Student: An arginine juts from a helix of our target, a DUF721 domain-containing protein from Bacteroidales. How does this antibody Fv meet it?

Target: MKRKKAEPIDNILARYLRHIGLETPLNQYRLINAWALVVGENIAKKTKDIYIKNQTLCVSLQSPALRSDLQMKRQTLIARLNATVGTQVIVDIHFT

Starting design: VH: QVQLQESGAGLVKPSETLSLTCGVAGGSISGYFWSWIRQPPGKGLEWIGEILDNGYTIYNPSLKSRVTISVDTSKSQFSLKLSSVTAADTAVYYCARATPYNLLSVYYDYWGQGTLVTVSS VL: DIQMTQSPSILSASVGDRVTITCRASQSINSYLAWYQQKPGKAPTLVIYDASKLQSGVPSRFSGTESGTEFTLTISSLQPDDFATYYCQQSRDYPFTFGQGTKLEIK

Backbone model:
């Protein structure tokens, strides 16, 4: 994490996240943003849709060949995406 | 120019904990997985596990109950602890840099020199 | 776990020979394979990554190929510096695994 907000804003953000129970959604957001970091920009540009449902990252890809290659690395991608967030957010990836 | 150096006790008694530290010089610890790999005398290589600079670990299931890998980014170091050792844990222990976390292929381009750890009464 | 089986275990050869070392994966691993060279008393050094790509600084006499689950390291004209033990390593899935090694000895 490379950013720090001013003290009043940081306090508001911390209270707000706790108040509305957004810890899990924040980690899901971070994992989705980590997709481009983990797979690189070339693969990220070929991703049509990406979201999390039931601890499963659902990824729609433009290319059948890319889908097949990433399917082979599914276990590694799960581990590396969770590692980038620093906690287990997903247990599976579904490619379409 | 990245250089890795293992350090720690070379002799450990059975049932005790093996403890090693890998110092990383000439490069950043951030953005890479860092691995421990061991080689029993006269045998092949066994992957122990890896850690990212945020502390997230992935372990070989065969060792998971006994292994702890940790990282101290401020000292550019990562460490290995292996508990409840037996003679079967006698090996040369290597630390190694894996490919960047954003690369799907994983291979090790920098290795420490290795340190022999002997488990003996 | 994905098992990597190397053959032969020991290979005797002379300087100038063309040598081939084989690694077979127990299941499909695509090109997620690397080759390492290890000399006695030293750490392994990377030779080939992604099955066929030559690591920087490695002589062009080294090459890698793949066919299905079989991977081959070839040294086209063996040099004295090439006598070592060679290991393959897969990275398709955790835990990452190495072949048992092929010792290349001077004849």
């Amino acid at each position: 994490m490379k950013r720090k907000k001013a003290e009043p804003i940081d306090n508001i953000l911390a209270r707000y996240l706790r108040h509305i129970g957004l810890e899990t959604p924040l980690n899901q957001y971070r994992l989705i943003n980590a997709w481009a970091l983990v797979v690189g920009e070339n693969i990220a540009k070929k991703t049509k849709d990406i979201y999390i449902k039931n601890q499963t990252l659902c990824v729609s890809l433009q290319s059948p060949a890319l889908r097949s290659d990433l399917q082979m690395k599914r276990q590694t991608l799960i581990a590396r995406l969770n590692a980038t967030v620093g906690t287990q957010v997903i247990v599976d990836i579904h490619f379409t | 120019q990245v250089q890795l150096q293992e350090s720690g006790a070379g002799l450990v008694k059975p049932s005790e904990t093996l403890s090693l530290t890998c110092g990383v010089a000439g490069g950043s610890i951030s953005g890479y997985f860092w691995s421990w790999i061991r080689q029993p005398p006269g045998k092949g290589l066994e992957w122990i596990g890896e850690i990212l600079d945020n502390g997230y670990t992935i372990y070989n299931p065969s060792l998971k109950s006994r292994v702890t890998i940790s990282v101290d980014t401020s000292k550019s170091q990562f460490s290995l602890k292996l508990s409840s050792v037996t003679a079967a844990d006698t090996a040369v222990y290597y630390c190694a840099r894996a490919t960047p976390y954003n690369l799907l292929s994983v291979y090790y381009d920098y290795w420490g020199q290795g340190t022999l750890v002997t488990v003996s009464s | 776990d994905i098992q990597m089986t190397q053959s032969p275990s020991i290979l005797s050869a002379s300087v100038g020979d063309r040598v081939t070392i084989t690694c077979r994966a127990s299941q499909s691993i695509n090109s997620y394979l690397a080759w390492y060279q290890q000399k006695p008393g030293k750490a392994p050094t990377l030779v080939i990554y992604d099955a066929s790509k030559l690591q920087s600084g490695v002589p062009s006499r080294f090459s890698g190929t793949e066919s299905g689950t079989e991977f081959t390291l070839t040294i086209s004209s063996l040099q004295p510096d090439d006598f070592a033990t060679y290991y393959c390593q897969q990275s398709r899935d955790y835990p990452f695994t190495f072949g048992q090694g092929t010792k290349l000895e001077i004849k």

Tutor: That is Arg80, which lies against HC Phe33 and hydrogen-bonds to the backbone of HC Leu103. HC and LC mark the binder's heavy and light chains, each numbered sequentially; unmarked residues are the target's. All structures and binding changes here are computed predictions, not measurements.

Student: Tell me whether HC p.Pro100Ala affects binding.

Tutor: It doesn't appear to in the prediction. Either side chain at this CDR-H3 position only grazes Arg80. HC Asn102 loses its contact with Val38 and HC Leu103 its bond to Arg80, at no evident cost. The starting design remains our reference, the best so far.

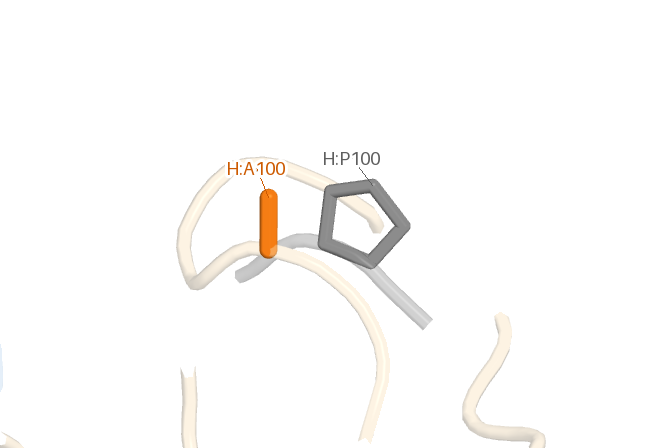
HC p.Pro100Ala, with the old side chain gray and the new orange; target residues, otherwise blue, are too distant to appear. Only one of the repeated predictions is pictured each time, with dashes for its possible hydrogen bonds; the text counts only contacts that most of the models share.

Student: Describe how the HC p.Tyr101Trp mutant compares with the reference.

Tutor: It is predicted to bind far more weakly. The tyrosine rests on Leu37 and Val38. Tryptophan may be too bulky there, but the mutant has no reliable placement to confirm that.

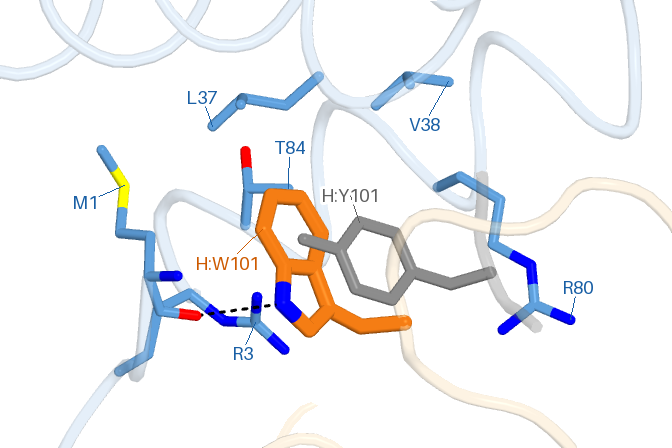
HC p.Tyr101Trp, with target residues including Leu37, Val38, Arg80 and Thr84.

Student: Does binding survive LC p.Ser28Tyr/p.Ser91Thr intact?

Tutor: Yes, intact, as modelled. LC Tyr28 settles against Met72, which serine only brushed, while LC Thr91 loses the backbone hydrogen bond to Lys73. The HC Asn102 contact with Val38 and HC Leu103 bond to Arg80 also go. Gain and losses may cancel; neither replacement is kept.

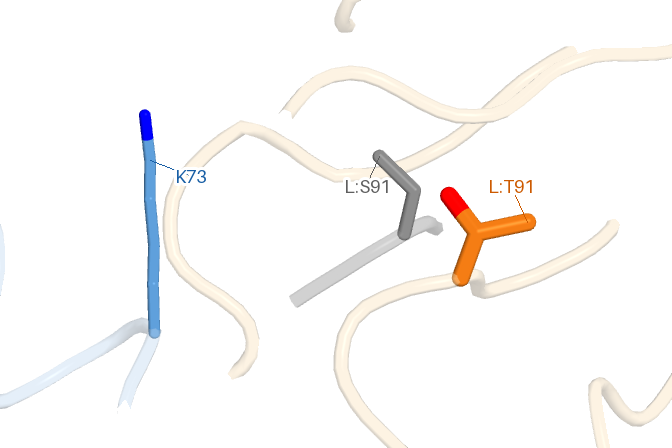
LC p.Ser91Thr beside target Lys73.

Student: Before I put HC p.Asn102Ser on the order sheet, does it hurt binding?

Tutor: No, it's predicted to be essentially neutral. Asparagine leans on Val38, whereas the shorter serine just skims Leu37 through Gly40, so that contact seems dispensable here. The reference stands.

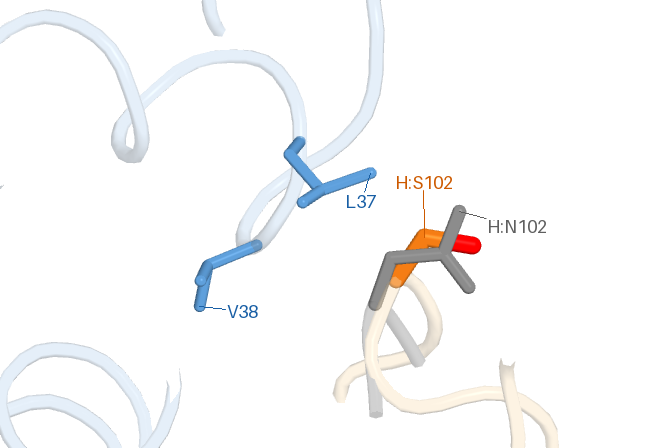
HC p.Asn102Ser near target Leu37 and Val38.

Student: Does LC p.Ser91Gly/p.Tyr94Asp affect binding?

Tutor: It seems to: predicted binding weakens sharply, with no dependable pose. In the reference's CDR-L3, the LC Ser91 backbone bonds to Lys73 and LC Tyr94 covers Thr76 and Ala79. Glycine may loosen the loop, and aspartate swaps a ring for a charge; either could be responsible.

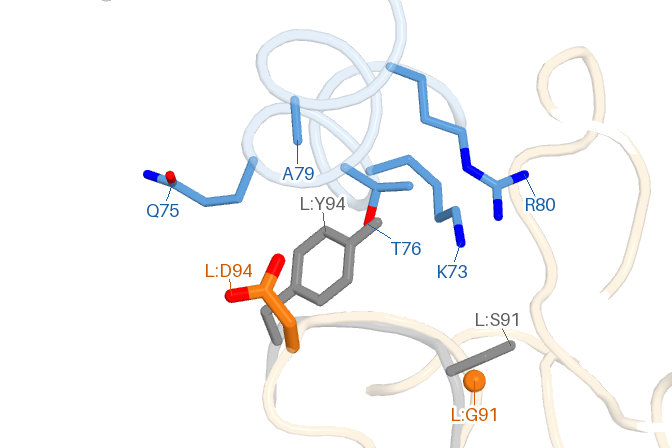
LC p.Ser91Gly/p.Tyr94Asp laid onto the reference pose, with target Lys73, Thr76, Ala79 and Arg80.

Student: How does HC p.Leu52Tyr/p.Asp109Gly bind compared with the reference?

Tutor: Far more tightly, by prediction, and it becomes the reference. In CDR-H2, HC Tyr52 lies against Thr84 where leucine met Ala83. HC residue 109 has no lasting target contact before or after, yet its loop, CDR-H3, engages differently: HC Leu103 now nestles against Leu37 and Val38 and hydrogen-bonds backbone to backbone with Val38, which HC Asn102 releases. Tyrosine's reach, glycine's flexibility or both could explain the gain.

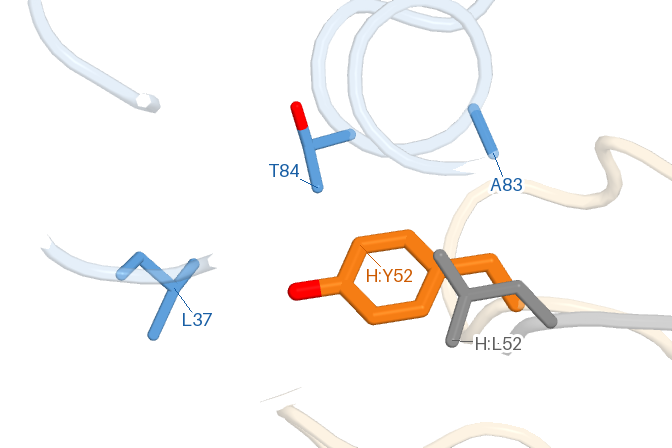
HC p.Leu52Tyr with target Leu37, Ala83 and Thr84.

Student: Does binding survive HC p.Tyr56Thr intact?

Tutor: No, it is expected to weaken greatly. The ring spans Asn82, Ala83, Gly86 and Thr87, where the helix runs into a loop; threonine reaches only Ala83. HC Phe33 also loses Ala83, HC Tyr52 loses Thr84, and the reference's salt bridge from HC Glu50 to Arg80 breaks. The broad ring probably steadies its neighbours too.

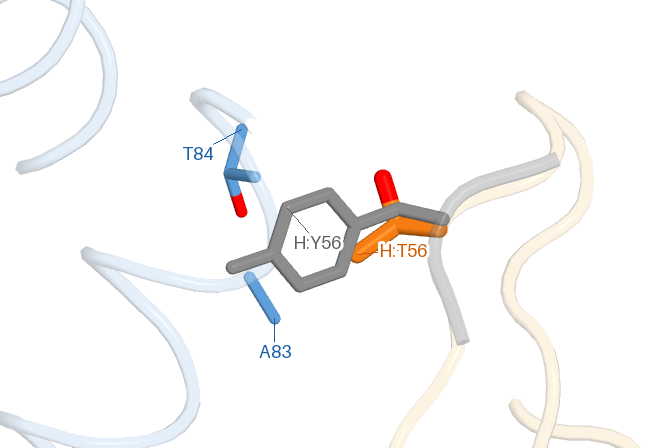
HC p.Tyr56Thr by target Ala83 and Thr84, with the old binder laid onto the new pose.

Student: Before I order HC p.Ile58Phe/LC p.Tyr94Arg, does it hurt binding?

Tutor: Yes, predicted binding suffers badly, and no trustworthy pose emerges. Both original residues touch Ala79, and LC Tyr94 also contacts Thr76 and hydrogen-bonds to Arg80. Phenylalanine might crowd the helix, and arginine might repel Arg80.

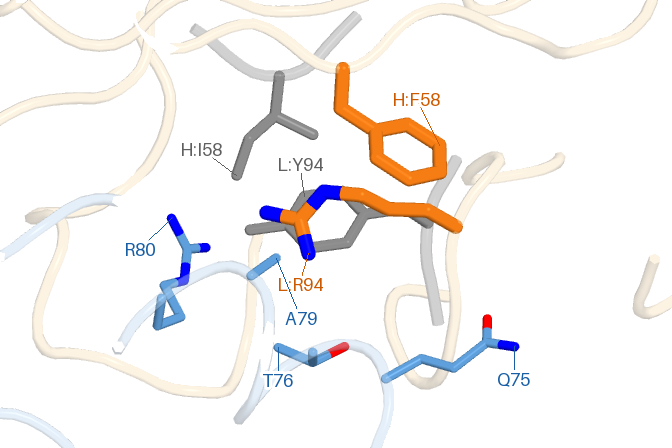
HC p.Ile58Phe/LC p.Tyr94Arg with target Gln75, Thr76, Ala79 and Arg80.

Student: Tell me whether LC p.Asp93His affects binding.

Tutor: It seems to: computed binding falls steeply, and the mutant's placement is uncertain. The aspartate only brushes Gln75 and Thr76, so its contacts don't explain this.

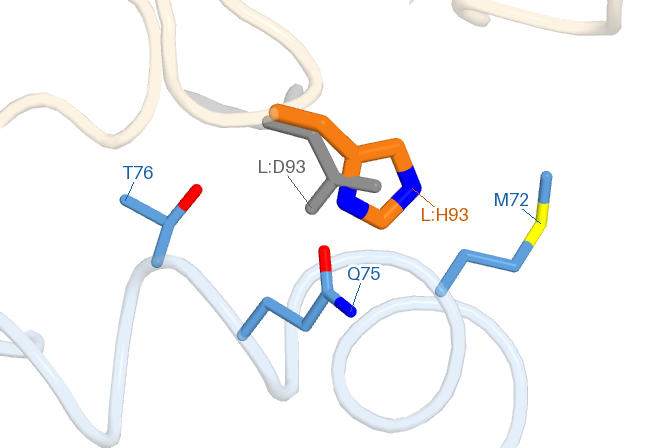
LC p.Asp93His near target Met72, Gln75 and Thr76.

Student: Describe how HC p.Asn102Ser binds when made in the current reference.

Tutor: More weakly, the prediction says. Both side chains merely skim Leu37 through Gly40. Although HC Tyr101 gains Leu37, HC Leu103 loses that residue and its backbone bond with Val38, and HC Tyr56 loses Gly86. A formerly neutral replacement now costs something, perhaps because asparagine supports the loop's new arrangement.

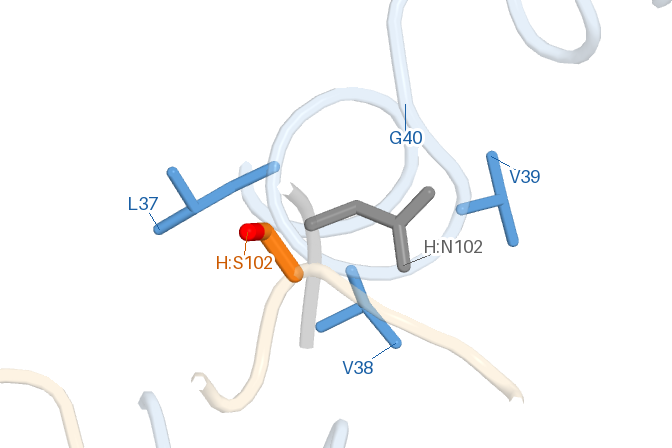
HC p.Asn102Ser alongside target Leu37, Val38, Val39 and Gly40.

Student: Does binding survive HC p.Ser105Gly/LC p.Arg92Gly intact?

Tutor: No, modelled binding weakens severely, without a settled pose. HC Ser105 hardly meets Lys73, but LC Arg92 lies against Met72 and bonds to Thr76 through its backbone. Lost packing or two floppier loops could be the cause.

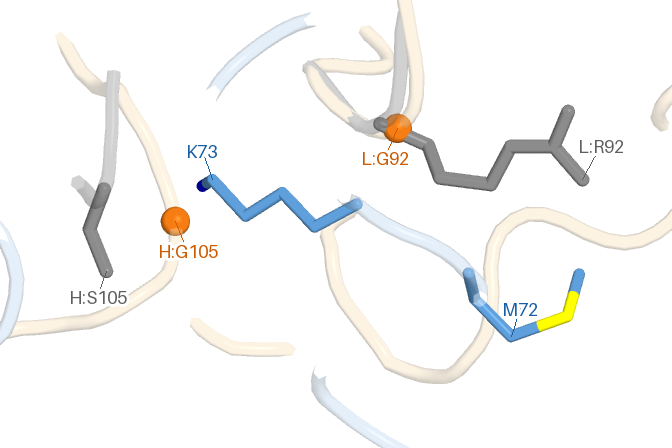
HC p.Ser105Gly/LC p.Arg92Gly with target Met72 and Lys73.

Student: Before HC p.Asn54Trp goes on the order sheet, does it hurt?

Tutor: Yes, binding is predicted to suffer greatly. The asparagine hydrogen-bonds to the backbone of Ala83, near the helix end, where carbonyls often lack partners. Tryptophan probably cannot fit and reproduce that bond, though its pose is unresolved.

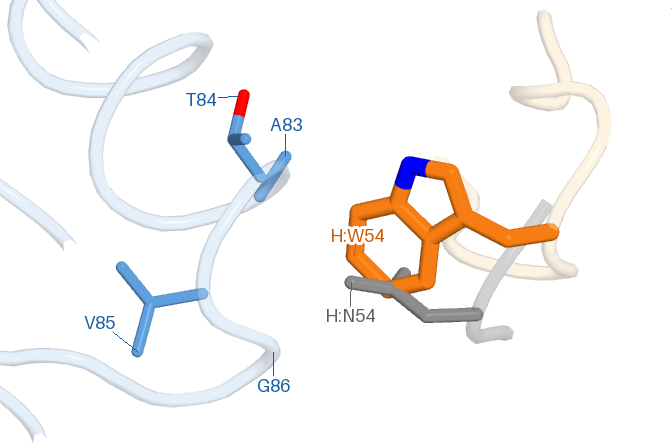
HC p.Asn54Trp beside target Ala83, Thr84, Val85 and Gly86.

Student: Does HC p.Pro100Ala affect binding in the current reference?

Tutor: It seems to: predicted binding improves, and this mutant becomes the reference. Neither residue holds a target contact, but HC Leu103 gains a backbone-to-backbone hydrogen bond with Leu37. Removing proline's constraint may let CDR-H3 settle closer, a benefit absent before HC p.Leu52Tyr/p.Asp109Gly.

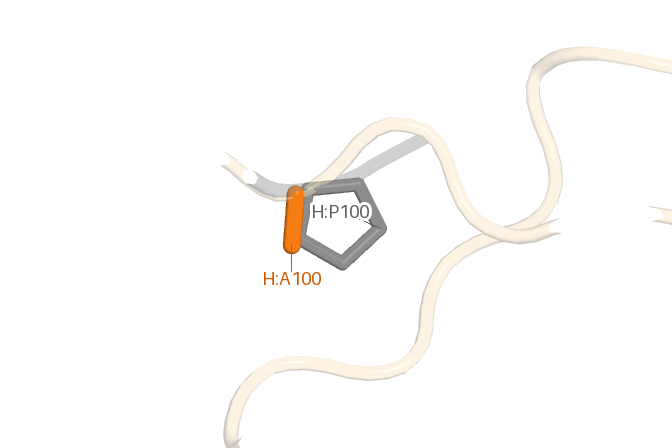
HC p.Pro100Ala, with no target residue near enough to draw.

Student: How does HC p.Tyr101Lys/LC p.Asn30Met compare with that reference?

Tutor: It is expected to bind more weakly. HC Tyr101 by now only grazes Gly40 and Glu41, and lysine finds no stable contact. LC Met30 touches Asp69 and Met72 but lacks asparagine's hydrogen bond to Asp69. LC Ser28 leaves Met72, while LC Arg92 gains a bond to that residue's backbone. Losing the Asp69 bond may matter, but the lysine could too.

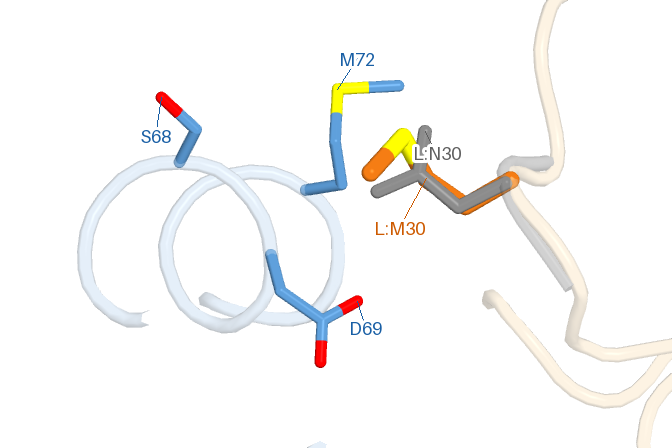
LC p.Asn30Met with target Ser68, Asp69 and Met72.

Student: Does binding survive LC p.Asn30Gly/p.Tyr32Glu intact?

Tutor: No, it weakens drastically in the prediction. Both original CDR-L1 residues hydrogen-bond to Asp69. Glycine loses both Asp69 and Met72; glutamate forms a salt bridge with Lys73 but abandons Asp69, which it may repel. LC Ser91 also loses its bond to Lys73. The new charge pair apparently cannot repay all that.

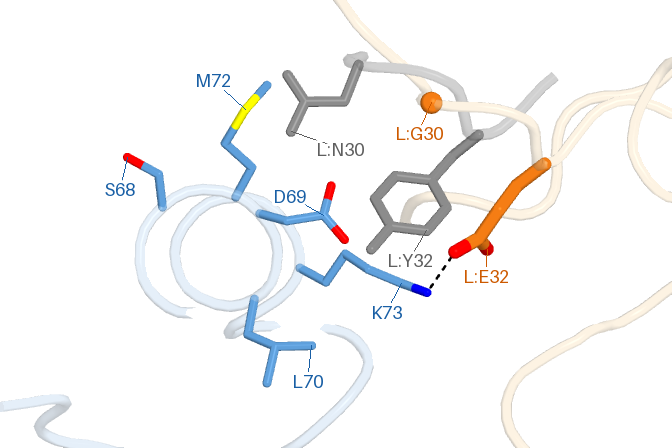
LC p.Asn30Gly/p.Tyr32Glu with target residues including Asp69, Met72 and Lys73.

Student: Before I order HC p.Glu50Lys, does it hurt binding?

Tutor: Yes, computed binding suffers heavily, leaving no credible pose. Glutamate pairs with Arg80, so lysine would likely turn attraction into repulsion.

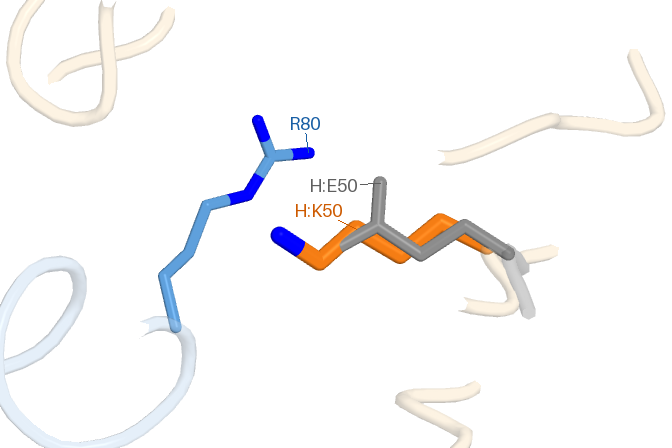
HC p.Glu50Lys laid onto the reference pose, with target Arg80.

Student: Tell me whether HC p.Leu104Phe affects binding.

Tutor: It seems to: predicted binding is far weaker. Leucine fits against Lys73 and Leu77; phenylalanine meets Leu70 instead, keeping the backbone bond to Lys73 but not the one with Val38. HC Leu103 loses its backbone bonds with Leu37 and Val38, and HC Asn102 its contact with Val39, though LC Arg92 gains a bond to Met72. The larger ring probably levers CDR-H3 out of position.

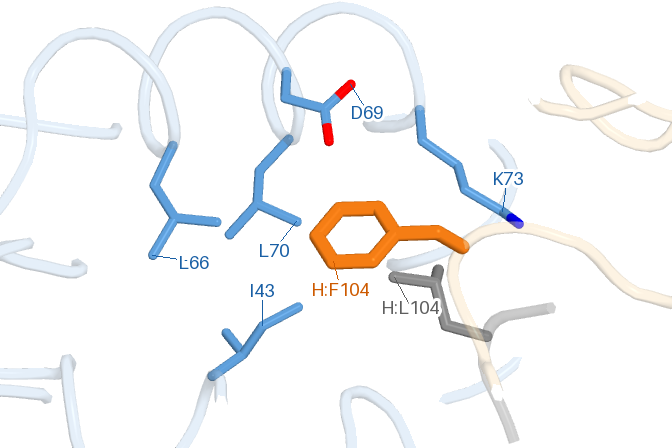
HC p.Leu104Phe near target Asp69, Leu70 and Lys73, with the old binder laid onto the new pose.

Student: Which design comes out best overall?

Tutor: The one carrying HC p.Leu52Tyr/p.Pro100Ala/p.Asp109Gly, predicted to bind far better than the start.

Its sequence: VH: QVQLQESGAGLVKPSETLSLTCGVAGGSISGYFWSWIRQPPGKGLEWIGEIYDNGYTIYNPSLKSRVTISVDTSKSQFSLKLSSVTAADTAVYYCARATAYNLLSVYYGYWGQGTLVTVSS VL: DIQMTQSPSILSASVGDRVTITCRASQSINSYLAWYQQKPGKAPTLVIYDASKLQSGVPSRFSGTESGTEFTLTISSLQPDDFATYYCQQSRDYPFTFGQGTKLEIK

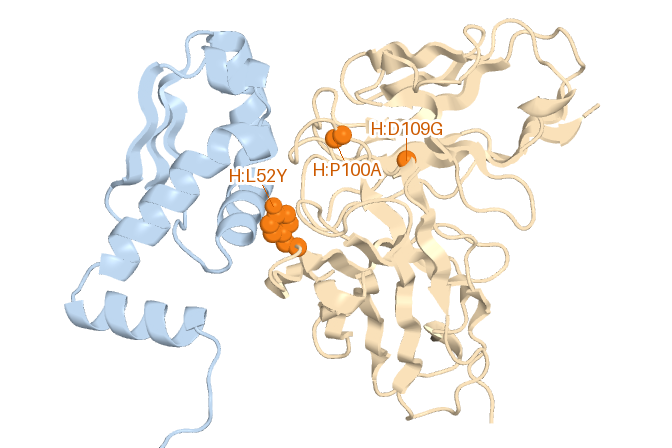
The final complex, target pale blue and binder pale orange, with side chains that differ from the start as orange spheres.

Student: So what does this target want from a binder?

Tutor: The predictions favor surrounding Arg80 with an acid at HC 50 and aromatic rings at HC 33 and LC 94. Around the helix end, they favor tyrosine at HC 56, a compact hydrogen-bond donor at HC 54, and tyrosine at HC 52, seen only together with glycine at HC 109. CDR-H3 does best pairing its backbone with Leu37 and Val38, with alanine at HC 100, asparagine at HC 102 and leucines at HC 103 and 104. Asp69 appears to want hydrogen-bond donors at LC 30 and 32.

They disfavor positive charge facing Arg80, extra bulk at HC 54, 101 or 104, and a small residue at HC 56. Even lightly engaged positions such as LC Asp93 deserve caution, and a neutral replacement is worth revisiting once its neighbours change.